Designing a minibinder for the YCII-related domain-containing protein of Oceanicola sp. D3

Target sequence: MTAPIPTKRSATRKSQPLPRSASRSMTLTWRERSRKCWHDHSTHRAWPMKIWALISKPLVEREAYLHRLPEHLARQAELEAQGVLLAAGPLLDVEGNKTGAGLMLLRAETAEAAHDIAAEDPLHKDGFRSFELSEWTLKEGTLLAAFGCEPRGQ

Starting binder sequence: GKLPLAAAELLLIAFKRGMDEEDMEKYIEWIKEELKKMPEDERKKYVKKFKKEAPKKEKEFIKEVKKKGEKNAEAFIELFKKLDRVVMSFE

Backbone model:
């Protein structure tokens, strides 16, 4: 059985571009925490790739960037084909209503690489949406195998 | 605001990636407005390319709509036909 057709949602324009000095500072922080990724050395022996959670939020009304959605979605498809986009979708509130926010899970070696991937999204690059980036250390759950990570405790 | 090079392909991609019918209709209206603003020589090239490519992309679009099993399949197919009418109205 094939998986359901994935729903992709646009990621917001970067929540803040990383300044050079702040980027270097954040890189050291991310690298220190990322070098403790519990999954890389036990799954497939691939070059260490981390998972980044990206929360995207609109800065303007949806109508202002709706004409850019097909370009964004084409880019999302390309990132998926490259193995970079692991998952993406809208975040709904507890009542099931659209909030405008979206979640993306990306594979990238460094925080800088993940940031560059996010920042080049046309919706982020052109200022329609912001984004916040965090490293997501997937330690447990049934998705470990799907993302190429081994379960903790093996 | 530059009009995307391959509107038929982008509409197919948008459908495959979950863009809903309301957003796709608004996107088609945006294309119409961009074609109105386009210099005549550029518009002629756009329409000529669309006319050549759109029949194959329409067949792919219908196939994807049926494969995905959307309850509003006919509405999505009509959206592609609307795109065709919009672009070809500038021929």
């Amino acid at each position: 059985m094939t998986a359901p057709i994935p729903t992709k949602r646009s990621a917001t324009r970067k929540s803040q571009p990383l300044p050079r000095s702040a980027s270097r500072s954040m890189t050291l922080t991310w690298r220190e925490r990322s070098r403790k990724c519990w999954h890389d050395h036990s799954t497939h022996r691939a070059w260490p790739m981390k998972i980044w959670a990206l929360i995207s939020k609109p800065l303007v009304e949806r109508e202002a960037y709706l004409h850019r959605l097909p370009e964004h979605l084409a880019r999302q498809a390309e990132l998926e084909a490259q193995g970079v986009l692991l998952a993406a979708g809208p975040l709904l509130d507890v009542e099931g209503n659209k909030t405008g926010a979206g979640l993306m899970l990306l594979r990238a070696e460094t925080a800088e690489a993940a940031h560059d991937i996010a920042a080049e999204d046309p919706l982020h690059k052109d200022g329609f949406r912001s984004f916040e980036l965090s490293e997501w250390t997937l330690k447990e759950g049934t998705l470990l195998a799907a993302f190429g990570c081994e379960p903790r405790g093996q | 605001g530059k009009l995307p090079l391959a509107a038929a392909e982008l509409l197919l991609i948008a459908f495959k990636r979950g863009m809903d019918e309301e957003d796709m209709e608004k996107y088609i209206e945006w294309i119409k407005e961009e074609l109105k603003k386009m210099p005549e020589d550029e518009r002629k090239k756009y329409v000529k390319k669309f006319k050549k490519e759109a029949p194959k992309k329409e067949k792919e679009f219908i196939k994807e709509v049926k494969k995905k099993g959307e309850k509003n399949a006919e509405a999505f197919i009509e959206l592609f036909k609307k795109l065709d009418r919009v672009v070809m109205s500038f021929e």

All structures and effects on binding here are computed predictions, not measurements.

1. The binder's M19 sits in a loop and rests against L69, P70 and L73 of the target. If we swap in M19->L, does the binder hold on any differently? Yes, it is predicted to lose much of its hold, and the starting design remains the current lead. The variant cannot be placed reliably on the target, so its contacts are unknown. Leucine is also hydrophobic, which suggests that this patch needs the reach and flexibility of unbranched methionine.

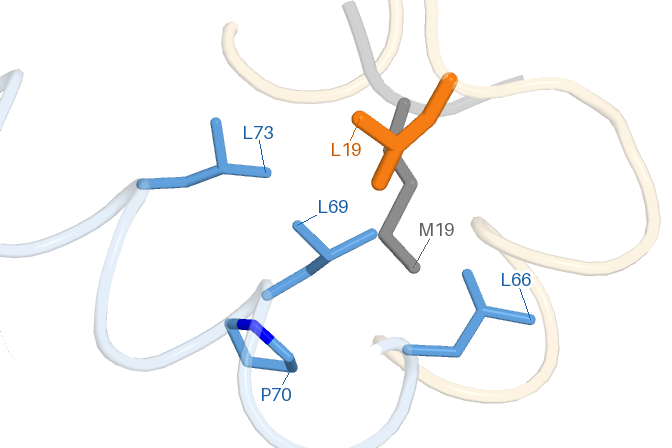
M19->L beside target L66, L69, P70 and L73, with the old side chain gray, the new one orange and target residues blue. The close-ups each come from a single predicted structure, whose polar contacts are dashed; only those that persist from model to model count as bonds in the text.

2. D23, in the binder's second helix, forms a salt bridge with target R62 and touches L66. Should I prioritize D23->E when choosing which binders to make? No, predicted binding falls far below that of the current lead. No trustworthy bound arrangement emerges. Glutamate keeps the negative charge, so the likely trouble is its extra carbon, which may put that charge out of register with R62.

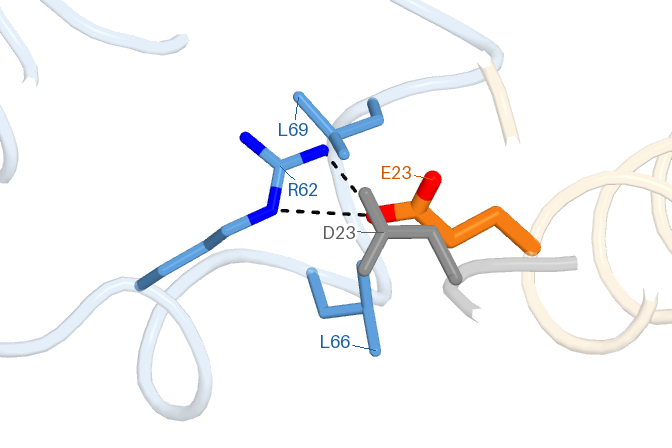
D23->E with target residues R62, L66 and L69.

3. In the binder's first helix, I13 touches target L73 and A74, while R17 lies along L73, Q76 and A77 and pairs with E80. How would I13->V and R17->Q, together with D23->N opposite target R62 and L66, change the interaction? They are expected to weaken it greatly. Where the variant would sit is uncertain. Neutralizing the partners of both E80 and R62 is a plausible cause, though no swap can be blamed individually.

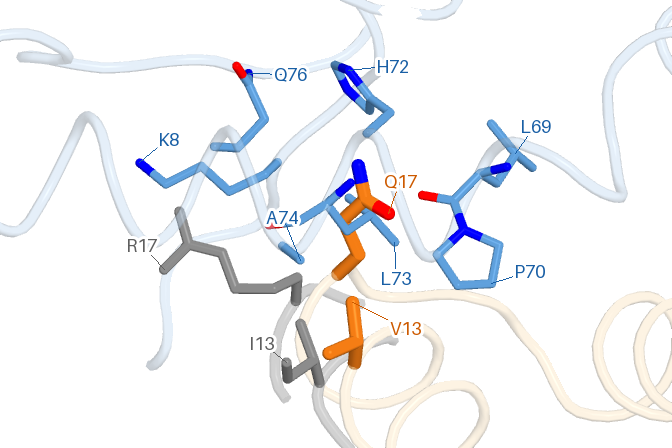
R17->Q and I13->V, overlaid on the current lead's pose, near target P70, L73, A74 and Q76.

4. Do I13->W, R17->V and D23->W favour or disfavour binding, given that the original residues cover target L73, A74 and L66 and pair with E80 and R62? They strongly disfavour it in the prediction. The complex is too uncertain to read contacts from. Neither salt bridge can form with these side chains, and the bulky tryptophans may also crowd the interface, but these effects cannot be separated.

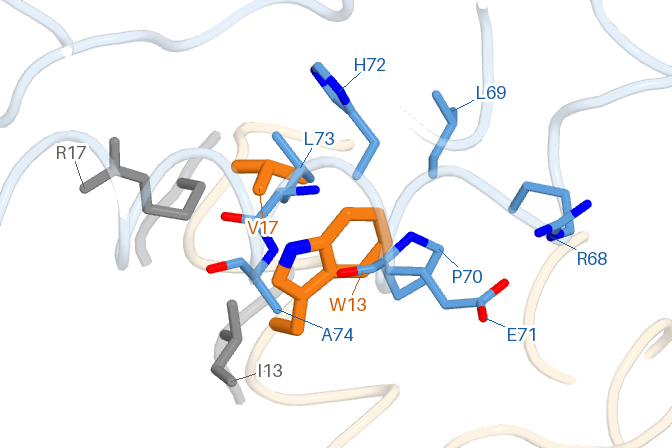
R17->V and I13->W, superimposed on the current lead's pose, near target L69, P70, L73 and A74.

5. Binder L10, in the first helix, touches target P70, D23 pairs with target R62, and K68, in the binder's third helix, has no lasting contact. With L10->E, D23->E and K68->F, does the binder hold on any differently? Yes, its predicted hold is weaker, and the current lead stands. The variant has no dependable placement. A charge beside the nonpolar ring of P70 may be unwelcome, yet the drop is smaller than with D23->E alone, a difference left unexplained.

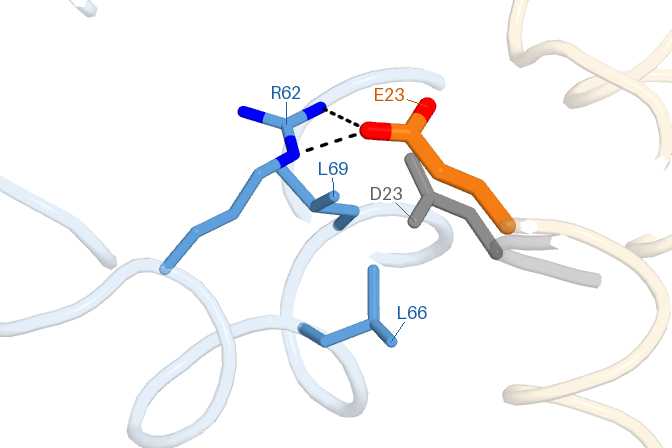
The D23->E swap of this variant, facing target R62, L66 and L69.

6. A14, in the binder's first helix, sets its methyl group against target P70. Is A14->G worth prioritizing? No, computed binding falls. How this variant meets the target is unresolved. Glycine removes the methyl group and tends to loosen helices, and either effect could account for the loss.

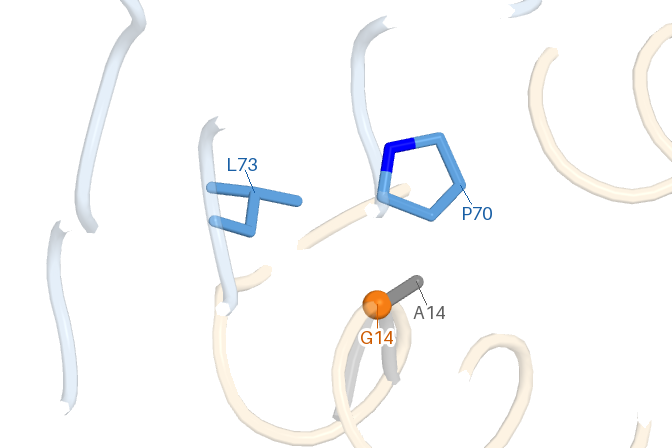
A14->G, laid over the current lead's pose, with target P70 and L73.

7. How would M19->I, at the binder loop position that covers target L69, P70 and L73, change the interaction? It is predicted to weaken it sharply. No convincing bound structure results. With leucine and isoleucine both faring badly, hydrophobicity alone seems insufficient, and a shorter, branched side chain probably cannot follow the surface as methionine does.

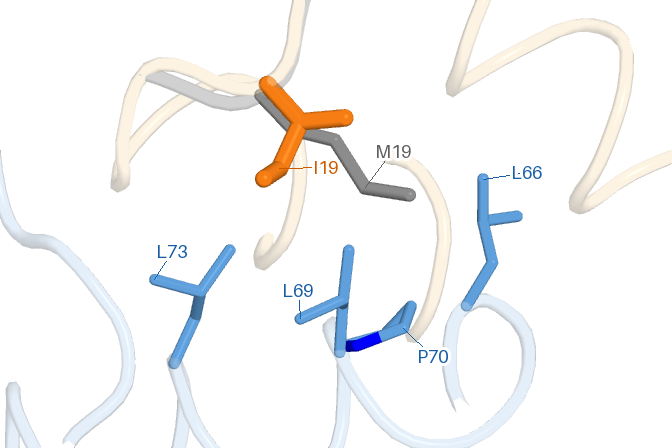
M19->I, overlaid on the current lead's pose, among target L66, L69, P70 and L73.

8. Y27, in the binder's second helix, leans on target H67 and P70. Does Y27->W favour or disfavour binding? It strongly favours predicted binding, and this variant becomes the current lead, carrying W27 forward. Tryptophan keeps the packing and adds a hydrogen bond to the backbone of H67. Elsewhere, binder L10 gains contact with target E71, while binder I13 loses contact with target L73. The broader ring probably suits this surface because it can cover the histidine and proline while offering its NH to a backbone carbonyl.

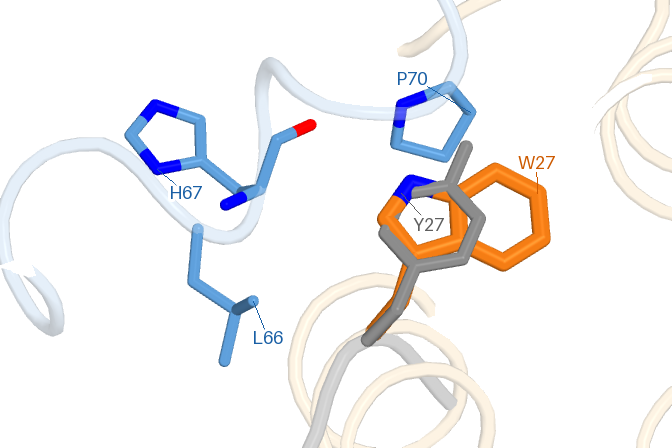
Y27->W next to target L66, H67 and P70.

9. Binder R17 stretches across target L73, Q76 and A77 to form its salt bridge with E80. If we swap in R17->Y, does the grip change? Yes, the modelled grip is weaker than the current lead's, so arginine stays. Tyrosine lies against the same residues and hydrogen bonds to E80, and binder I13 regains target L73. Since the packing survives, the likely cost is trading a charge pair for a neutral hydroxyl's hydrogen bond.

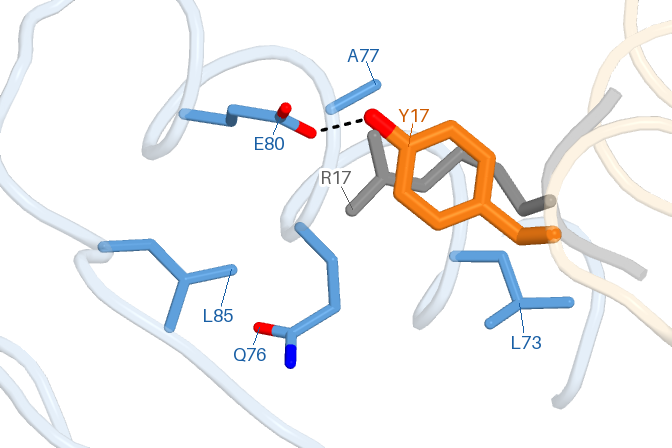
R17->Y alongside target L73, Q76, A77 and E80.

10. In the current lead, I13 touches target A74, W27 covers target H67 and P70 and bonds to the H67 backbone, and E58, in the third helix, makes no persistent contact. Should a variant with I13->T, W27->Y and E58->K be a priority? No, expected binding falls steeply. T13 still meets A74 and Y27 still meets H67 and P70, but the backbone hydrogen bond is gone and the binder shifts on the target. Undoing the tryptophan swap plausibly contributes, though the other swaps may share the cost.

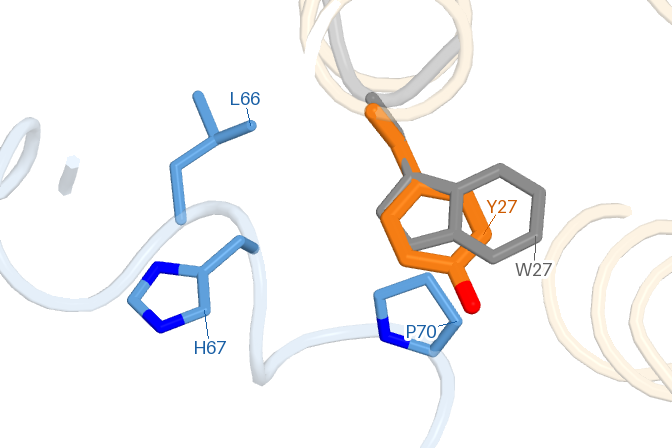
W27->Y with target residues L66, H67 and P70.

11. Binder R17 pairs with target E80, W27 rests on target H67 and P70, and W30, a turn further along the binder's second helix, also touches H67. What would R17->I, W27->V and W30->K do to the interaction? They would weaken it severely, according to the prediction. The variant's position is too doubtful to assign contacts. It probably suffers from losing the aromatic rings around H67 and the charge facing E80 all at once.

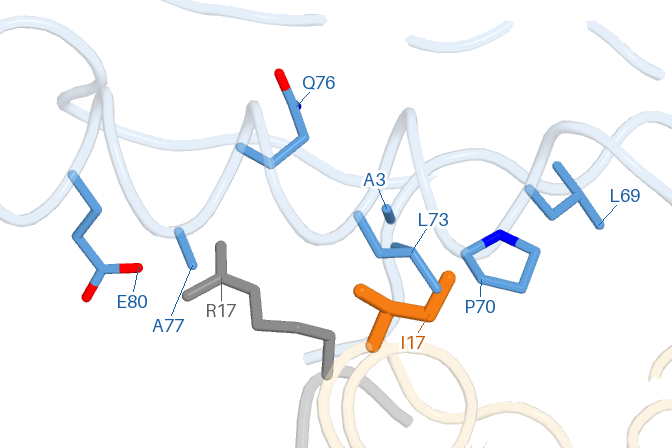
R17->I, superimposed on the current lead's pose, near target L73, Q76, A77 and E80.

12. Binder I28, in the second helix, and D84, in the fourth, have no regular contact with the target, whereas R17 reaches target E80. Is binding favoured or disfavoured by R17->Y, I28->V and D84->I? It is predicted to be disfavoured, and the current lead is kept. Y17 touches target L73 and A77 and hydrogen bonds to E80, and binder I13 again reaches L73. The result resembles R17->Y alone, so the missing salt bridge may be explanation enough.

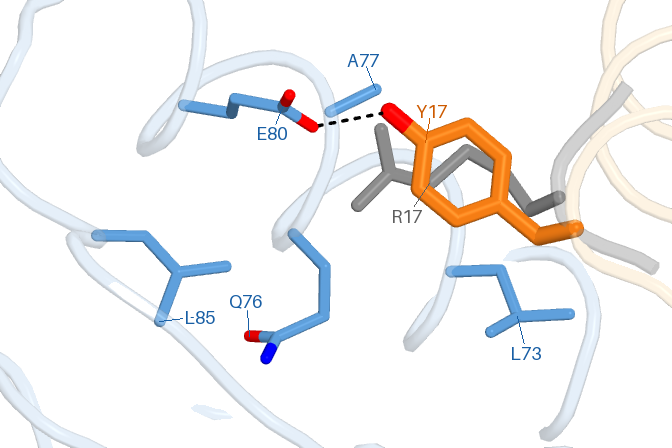
The R17->Y swap of this variant, beside target L73, Q76, A77 and E80.

13. Binder W27 both packs against target H67 and P70 and bonds to the H67 backbone. Does the binder hold on any differently with W27->D? Yes, its computed hold is far weaker. No reliable picture of the complex emerges. Aspartate is small and charged, with no ring to lay over the proline and no side-chain donor for a backbone carbonyl, so it probably fills neither of tryptophan's roles.

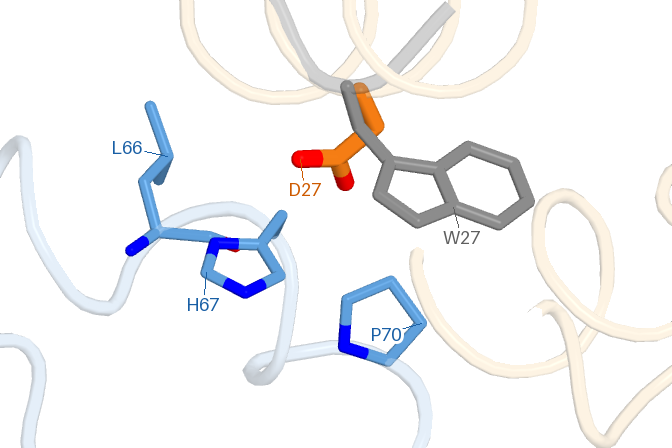
W27->D, laid over the current lead's pose, by target L66, H67 and P70.

14. Binder D23 pairs with target R62 and sits against L66. Should I put D23->N high among the binders to make? No, predicted binding drops a long way. Asparagine only grazes R62 and L66. Because it is nearly the size of aspartate, the loss points to the missing charge. Taken with D23->E, this suggests that the position needs both a negative charge and a short side chain.

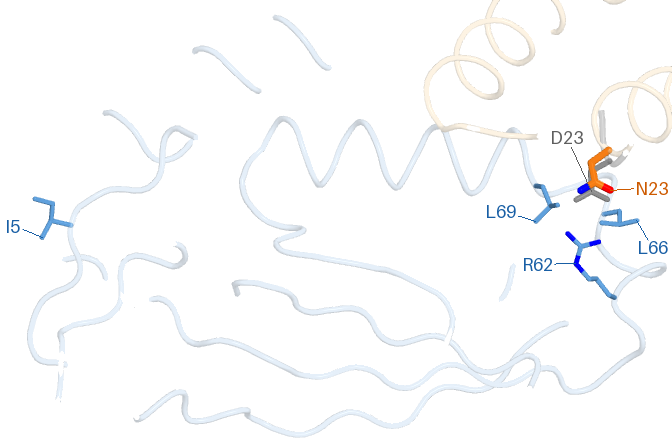
D23->N opposite target R62, L66 and L69.

15. E9, in the binder's first helix, has no consistent contact with the target. How would E9->Y change the interaction? It likely wouldn't, as predicted binding is about the same, and the current lead stays. The tyrosine just brushes target A74, and binder I13 recovers its contact with target L73. The ring seems to lie too near the rim of the interface to bury much surface.

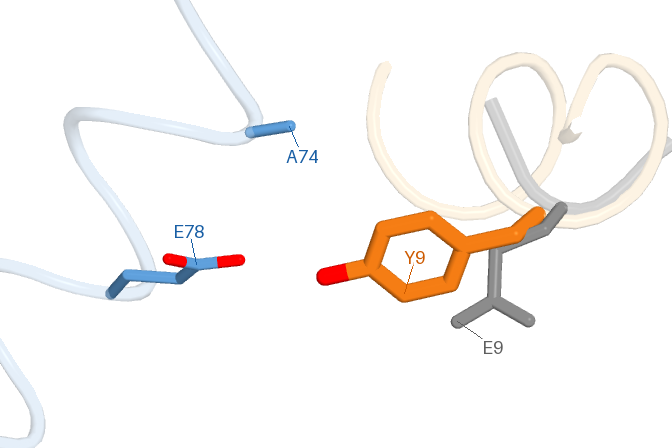
E9->Y near target A74 and E78.

16. Binder E9, M24 and K57, in the first, second and third helices respectively, all lack a stable target contact. Do E9->Y, M24->L and K57->Y together favour or disfavour binding? They favour it in the prediction, and the variant becomes the current lead with all three swaps. Y9 skims target A74, while L24 and Y57 make no lasting contact. Binder I13 regains target L73, and binder R17 loses target Q76. Since E9->Y alone makes little difference, the gain presumably involves M24->L, K57->Y or the combination, but the contacts do not explain it.

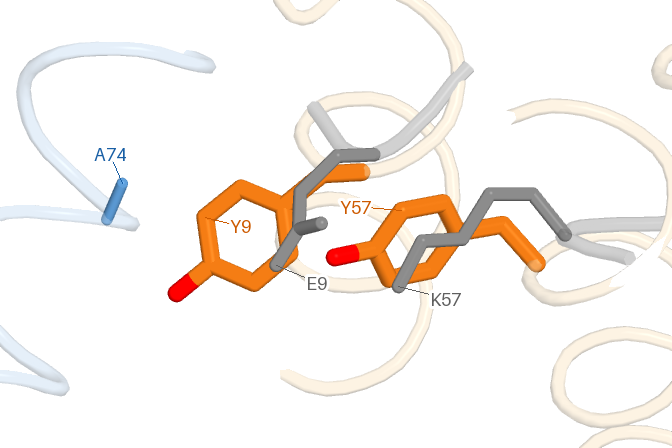
E9->Y and K57->Y, shown with target A74.

The best design overall is variant 16, which carries E9->Y, M24->L, Y27->W and K57->Y. It is predicted to bind far better than the starting design, and its interface is modelled with confidence.

Final binder sequence: GKLPLAAAYLLLIAFKRGMDEEDLEKWIEWIKEELKKMPEDERKKYVKKFKKEAPKYEKEFIKEVKKKGEKNAEAFIELFKKLDRVVMSFE

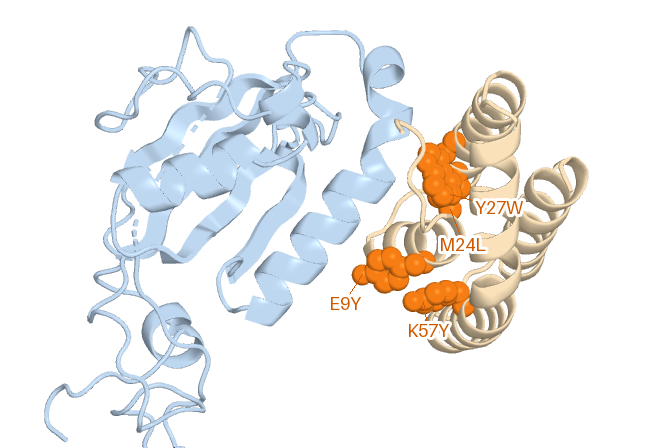
The whole final complex, with the target pale blue, the binder pale orange and the side chains that differ from the start as orange spheres.

So what does this target want from a binder? The predictions favour close nonpolar packing over its helical surface from L66 to A77, with a salt bridge at either end. Target P70 is the centre, surrounded by binder L10, A14, M19 and W27. Binder I13 covers target L73 and A74, binder K26 and W30 rest on target L66 and H67 respectively, and binder P4 and L10 reach target E71.

Among the side chains tried on the binder, the predictions prefer tryptophan at 27, flexible methionine at 19 and alanine over glycine at 14. The hydrogen bond that W27 first brings is not evident in the final complex, so its broad ring may matter as much as its NH. The preferred charges are a short aspartate at 23, facing target R62, and arginine at 17, facing target E80. Binder positions 9, 24 and 57 leave room for change. The predictions argue against branched side chains at 19, a longer or neutral one at 23, an uncharged one at 17, and smaller replacements for the tryptophan at 27.